Mutating a minibinder against a fungal MYND-type domain-containing protein

The binder covered a mostly helical surface on the MYND-type domain-containing protein of Auriculariales sp. MPI-PUGE-AT-0066. Helices near both ends of the target sequence presented hydrophobic side chains among charged ones, with a loop and a further helix to one side. All structures and binding changes described here came from computation, not experiment.

Target sequence: MSLSSRPDTMLFTLIEQFEELYMCGGPSCLRRAEELEKPLRKCQRCRLLRYCSTDCQLEGWNWQQSPHKITCKMIPRFTAILGNVNETHGHIDNVSERIYRAVEDAGVSWHDGDLVATALSKLIFLREAIERT

Starting binder, 75 residues: MMTKKEYKKMVKKLIKFFRAERRLERYKRKYGNKPTPKARKIRRAYREAYREMKEAIKSPYGRDIYDFFYRVDNQ

Predicted complex (target, then binder):
Amino acid sequence: MSLSSRPDTMLFTLIEQFEELYMCGGPSCLRRAEELEKPLRKCQRCRLLRYCSTDCQLEGWNWQQSPHKITCKMIPRFTAILGNVNETHGHIDNVSERIYRAVEDAGVSWHDGDLVATALSKLIFLREAIERT
Amino acid sequence: MMTKKEYKKMVKKLIKFFRAERRLERYKRKYGNKPTPKARKIRRAYREAYREMKEAIKSPYGRDIYDFFYRVDNQ
Repeated sequence: MSLSSRPDTMLFTLIEQFEELYMCGGPSCLRRAEELEKPLRKCQRCRLLRYCSTDCQLEGWNWQQSPHKITCKMIPRFTAILGNVNETHGHIDNVSERIYRAVEDAGVSWHDGDLVATALSKLIFLREAIERT
Repeated sequence: MMTKKEYKKMVKKLIKFFRAERRLERYKRKYGNKPTPKARKIRRAYREAYREMKEAIKSPYGRDIYDFFYRVDNQ
């Protein structure tokens, strides 16, 4: 199995999980839209991360541990690829092969895929580390 | 053979474990090992997530997911 060498099948799950959280991407905020009682604004560049304010967006952009400025332009390339294979059914290895081929055909780096997967994971895990009262 | 749906469920179980671990660690850092009702709830959630994680990593798919998340969590 070659899944361990690239985050191909994990990426679409991480993107889905991130969308389900519906939370501000500011590392000091991470509040869900329902907790803020207002909608969040999507980053116009990546169309995935959402923010409750410009301050939170700037914080995420320059976040020392995983700055969004590094991954922002990478994300649309992966979401486009994953959207094209979204209707693939059956065995996970077949999904992986289709994603792998699409990434290779598009000339997209798996190093970039790792960075995107890492960035989303860090935000998802960080939310539980921040106490909210 | 593992379906796409089963794989997504496995990823969610691994996410659940790493989130439960962080919640437990945060609580212990702030309140110590005091046996409060909240501490029991958090520890119970951790034990359940741990159990599900141990089952998931018997699969090479689960082991790969775990190793990636472990690396991310320890950066």

The binder's first and third helices lay against this surface. Each variant was compared with the template, the best design up to that point.

R19D+R22H underperformed the starting template in silico by a wide margin. Binder Arg19 had formed a salt bridge with target Glu128, and binder Arg22 had rested on target Phe125. The variant had no reliable pose, so its contacts were unknown, though an aspartate near Glu128 may have been repelled.

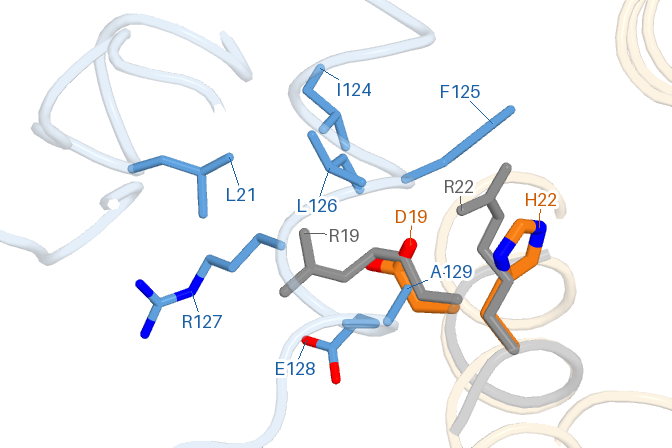
R19D+R22H overlaid on the template's pose near target Phe125, Arg127 and Glu128, with old side chains gray, new ones orange and target residues blue. Throughout, dashed lines are the polar contacts of just the one model drawn; some don't hold up in repeat predictions, and the text doesn't count them.

M1R+R22E+Y31H also underperformed heavily in silico. In the template, binder Met1 lay against target His91, while binder Tyr31 only grazed target Glu131. Position 22 turned acidic near target Glu128, a possible liability, but without a credible complex the mutations could not be told apart.

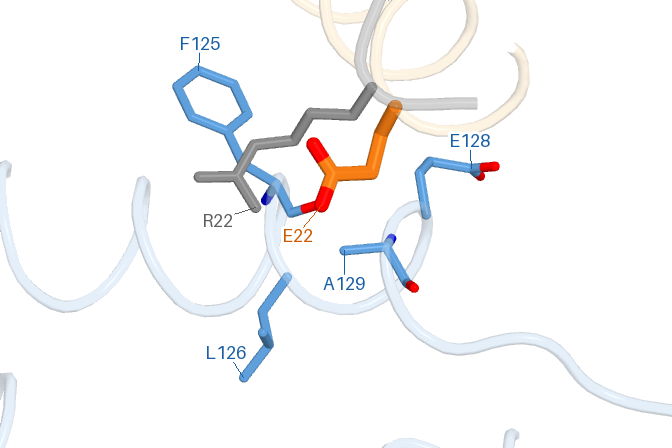
R22E overlaid on the template's pose near target Phe125 and Glu128.

K12E+Q75V underperformed in silico. Binder Glu12 touched target Gln17 but put a negative charge beside target Glu20, formerly the lysine's salt-bridge partner. Binder Val75 barely reached target Lys122, to which the glutamine had hydrogen bonded. Either change could have been costly.

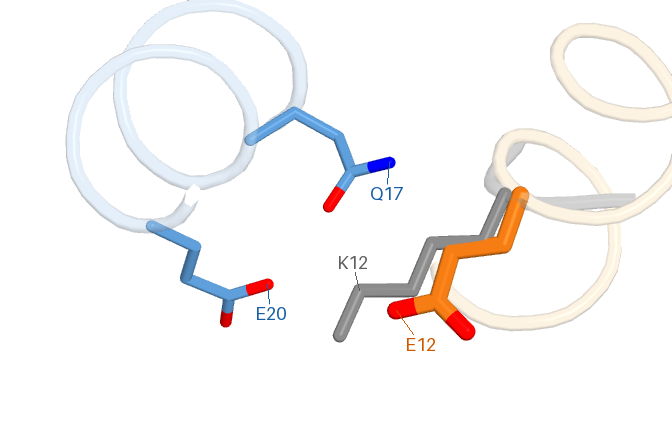
K12E with target Gln17 and Glu20.

With R19V+R22H, the design underperformed severely in silico and could not be placed with confidence. Both arginines facing target Glu128 and Phe125 were gone again, this time with no added acid. Valine's poor fit to helices or the recurring histidine might have been responsible.

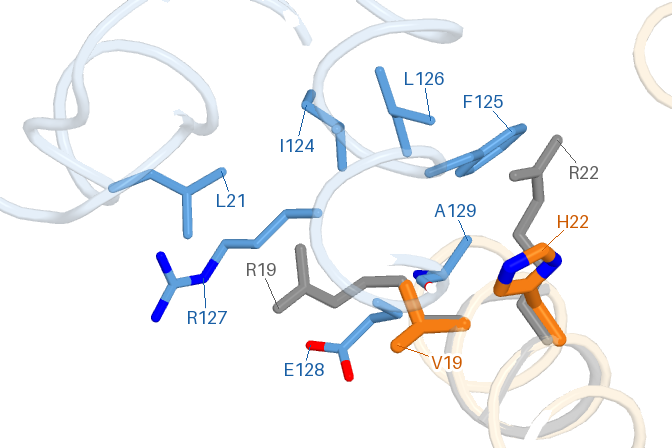
R19V+R22H overlaid on the template's pose near target Phe125, Arg127 and Glu128.

F68L+V72A greatly underperformed in silico, leaving no dependable pose. Binder Phe68 had covered target Met10 and Ala117, and binder Val72 had nestled among target Thr118, Ser121, Lys122 and Phe125. Shrinking both probably left the third helix poorly packed.

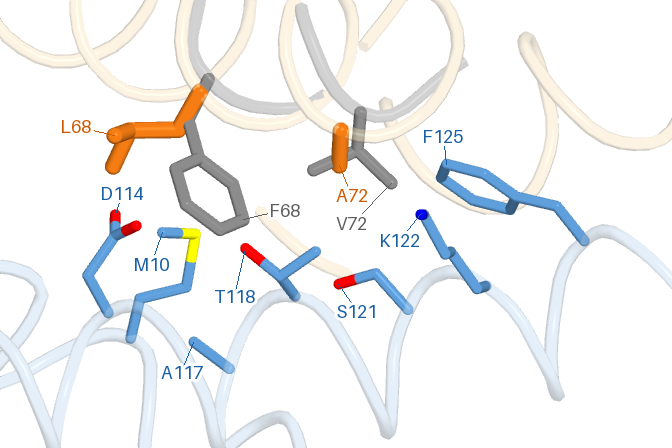
F68L+V72A overlaid on the template's pose near target Met10, Ala117, Ser121 and Phe125.

F68V alone underperformed by a large margin in silico. No trustworthy complex emerged, but this single mutation showed that position 68 mattered. A short, branched valine presumably could not span target Met10 and Ala117 as the ring had.

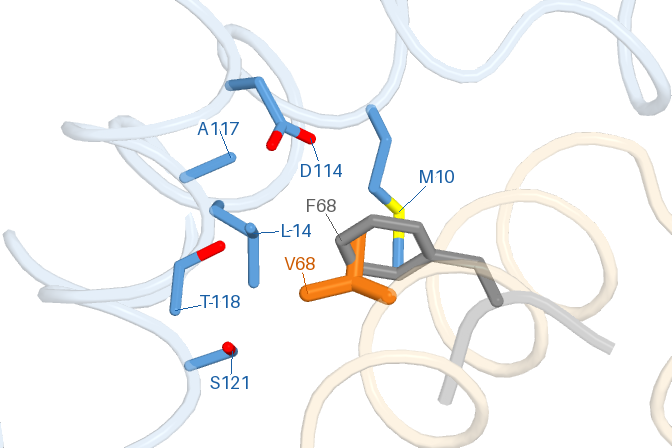
F68V with target Met10, Leu14 and Ala117.

F68L+F69V likewise underperformed badly in silico, with the binder's placement unresolved. Binder Phe69 had contacted target Met10, Leu14, Ser121 and Phe125. Removing both neighboring rings likely stripped away much of the cover for this hydrophobic patch.

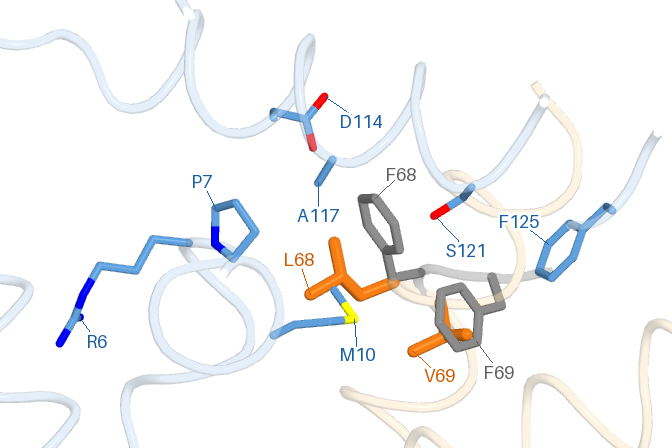
F68L+F69V overlaid on the template's pose near target Met10, Ala117 and Phe125.

For M1E+R22D+R71H, the result was again severe underperformance in silico and no convincing pose. The mutations replaced the binder side chains that had met target His91 and Phe125, along with Arg71, which had paired with target Asp114. Histidine, being mostly uncharged, would substitute poorly in that salt bridge, although its share of the loss was unknown.

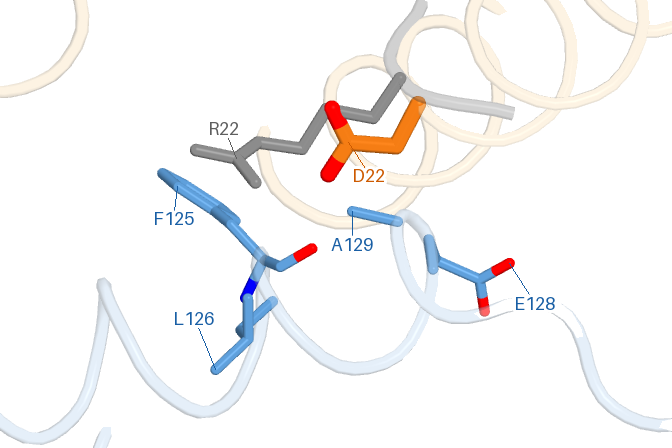
R22D overlaid on the template's pose near target Phe125 and Glu128.

R19A outperformed the template in silico and replaced it. The binder's arginine had paired with target Glu128 but also sat close to the like-charged target Arg127. Alanine gave up both interactions and tucked against target Glu128 and Ala129. Elsewhere, binder Ile15 gained target Ile124 and binder Lys8 paired with target Glu20, while binder Arg26 lost some packing. A small, helix-friendly residue seemingly let the helix settle better, outweighing the lost salt bridge.

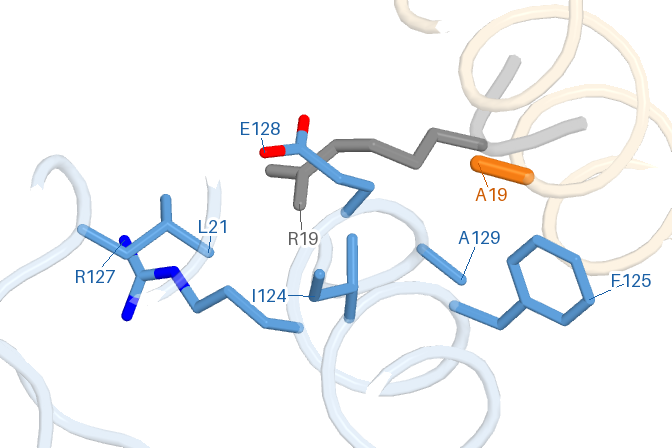
R19A with target Arg127, Glu128 and Ala129.

K4E+A19E+Y61M underperformed the new template drastically in silico. Binder Lys4 had paired with target Glu16, Ala19 had touched target Glu128, and Tyr61 had hydrogen bonded to target Asp93. With no reliable pose the cause stayed uncertain, but both new glutamates would have faced acidic residues.

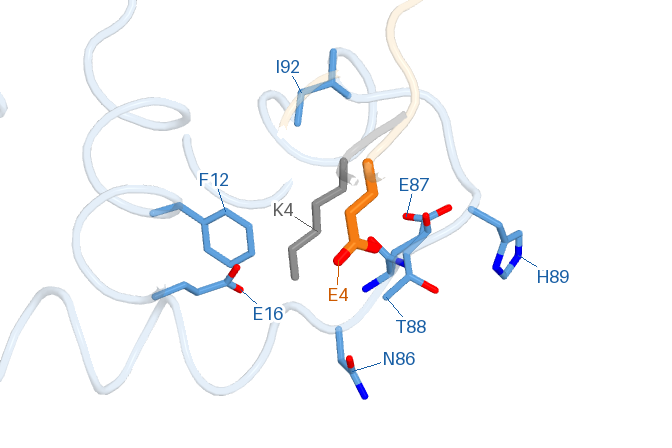
K4E overlaid on the template's pose near target Phe12, Glu16 and Ile92.

K4Y+R26K outperformed in silico and became the template. Binder Tyr4 gave up the salt bridge to target Glu16, kept contact with target Phe12 and Ile92, and added Thr88 and Val95. It also hydrogen bonded to target Thr13 and, backbone to backbone, to Gly90. Binder Arg26 had only skimmed the target, and Lys26 made no lasting contact. Fuller packing at position 4 was the likelier explanation, though it was not tested alone.

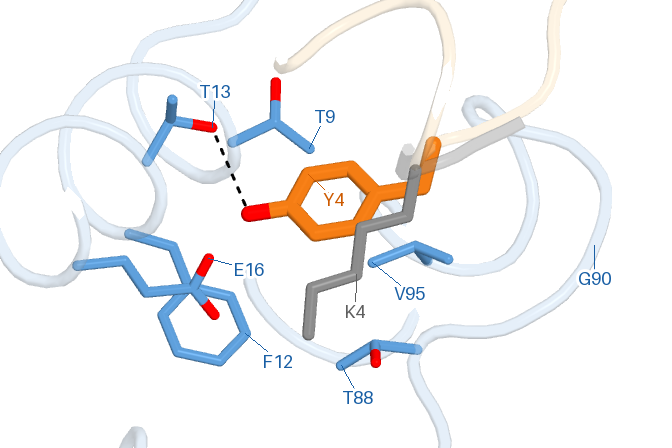
K4Y with target Phe12, Thr13, Thr88, Gly90 and Val95.

T3N+K12Y roughly matched the template in silico and was not kept. Binder Asn3 brushed the target's Gly90 to Ile92 stretch as threonine had. Binder Tyr12 lost the salt bridge to target Glu20, while a new one appeared between binder Lys38 and target Glu131. The Glu20 pairing thus seemed dispensable, or at least replaceable.

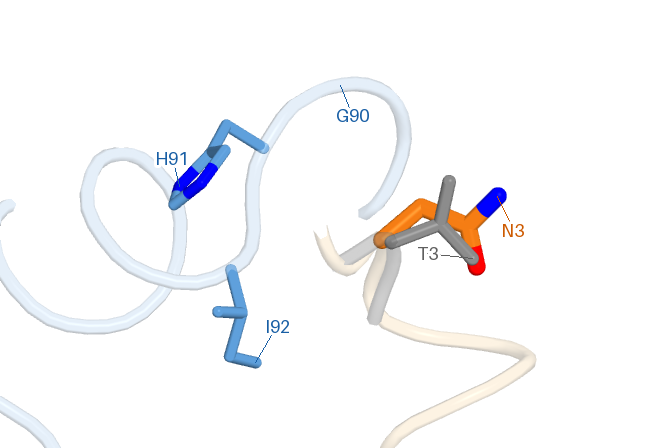
T3N with target Gly90, His91 and Ile92.

Y4F+D64E+F69I underperformed in silico. Binder Phe4 retained the ring's packing but lacked the hydrogen bond to target Thr13, and Glu64 shifted its contacts around target Ser4. Binder Ile69 no longer held target Leu14 and Phe125, and binder Ile15 and Val72 also came off Phe125. That uncovering was a plausible cause, though not an isolated one.

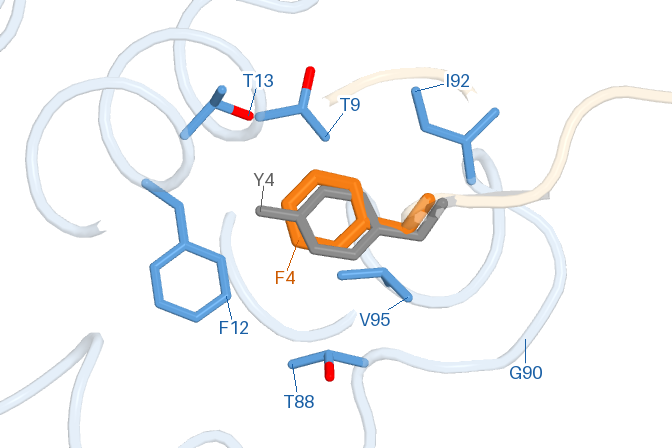
Y4F with target Phe12, Thr13, Ile92 and Val95.

K12L+I15L+Y61L underperformed in silico as well. Binder Leu12 kept target Gln17 but could not pair with Glu20. Binder Leu15 held target Ile124 and Phe125 but lost Glu128, and binder Leu61 left target Ile92 for Ser5. Since the Glu20 pairing had been lost before without net harm, the altered packing was the stronger suspect.

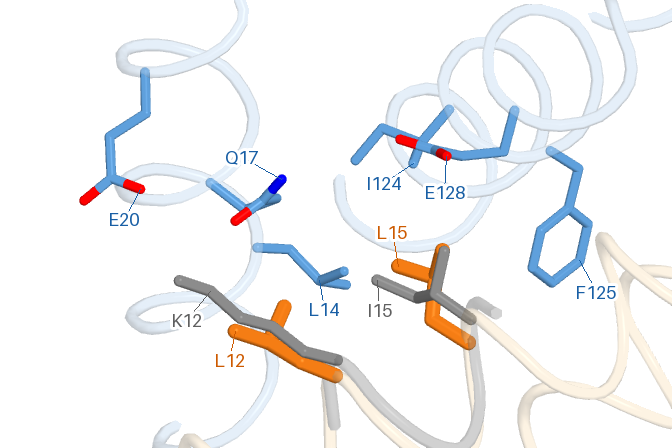
K12L+I15L with target Gln17, Glu20, Ile124 and Phe125.

Y4L+D73A performed on a par with the template in silico, and the template stayed. Binder Leu4 preserved the packing against target Phe12 and Val95 and the backbone bond to Gly90, but lost Thr13, Thr88 and Ile92. Binder position 73 hardly touched target Phe125 either way. Unless the alanine masked a loss, position 4 needed hydrophobic bulk more than a ring or hydroxyl.

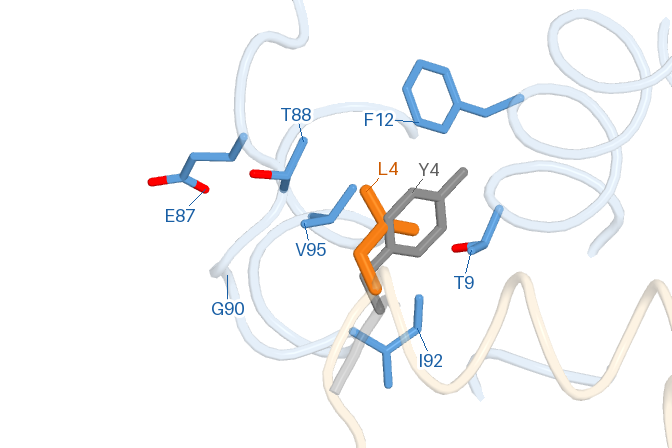
Y4L with target Phe12, Gly90 and Val95.

The single mutation F69Y underperformed in silico. The binder's ring moved from target Leu14 and Phe125 to Met10 and Ser121, and binder Gln75 lost its hydrogen bond to target Lys122. The added hydroxyl was probably hard to accommodate in this nonpolar site.

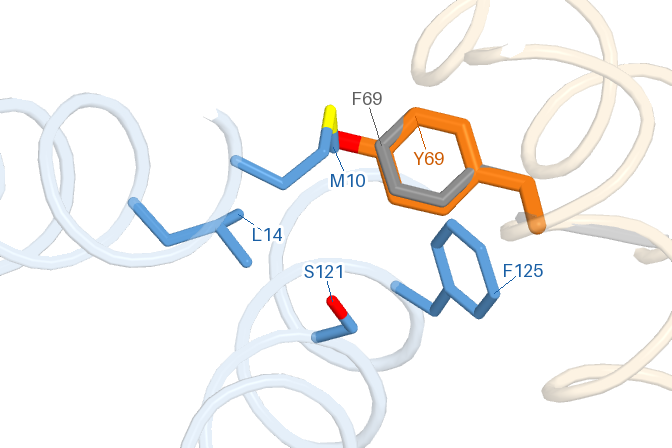
F69Y with target Met10, Leu14, Ser121 and Phe125.

R22S+R23V+D73A outperformed in silico and was carried forward. Binder Ser22 gave up the arginine's contacts with target Phe125 and Ala129, while Val23 traded target Glu131 for Ala129 and Thr133. Binder Ala73 remained peripheral, and binder Lys16 came against target Arg132 despite their like charges. Shorter side chains may have suited the end of this target helix, but no mutation could be credited alone. Evidently Arg22 was not essential, despite the earlier poor results for variants that replaced it.

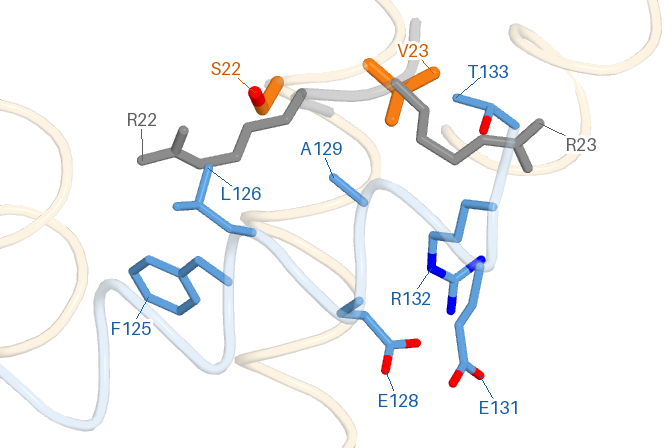
R22S+R23V with target Phe125, Ala129, Arg132 and Thr133.

The best design overall therefore carried K4Y+R19A+R22S+R23V+R26K+D73A. It far outperformed the starting binder in silico, and its interface was predicted with confidence.

Final sequence: MMTYKEYKKMVKKLIKFFAAESVLEKYKRKYGNKPTPKARKIRRAYREAYREMKEAIKSPYGRDIYDFFYRVANQ

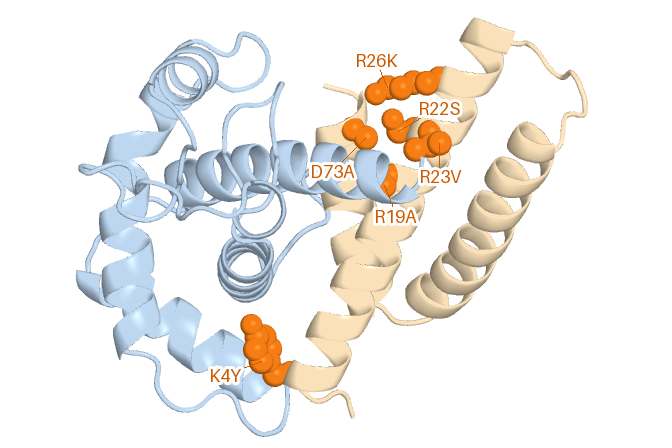
The whole final complex, with the target pale blue, the binder pale orange and side chains that differ from the start as orange spheres.

Taken together, the predictions favored a hydrophobic center on the binder's third helix: Phe68 over target Met10 and Ala117, and Phe69 against target Leu14 and Phe125. Both phenylalanines had support from single mutations, whereas the evidence for binder Val72 beside them, and for Ile15 and Tyr61, came only from combinations. On the first helix, the predictions favored tyrosine at position 4, with leucine apparently tolerated, against target Phe12 and Val95. They also favored alanine at 19 and, as part of a combination, short side chains at 22 and 23 near the target's last helix.

Around the rim, the best design retained binder Lys8, Lys12, Arg71 and Gln75 opposite target Glu16, Glu20, Asp114 and Lys122, though none was shown to be necessary alone. The predictions argued against smaller side chains at binder positions 68 and 69, against a hydroxyl at 69 and, more tentatively, against acids at 4, 12, 19 and 22, near the target's glutamates.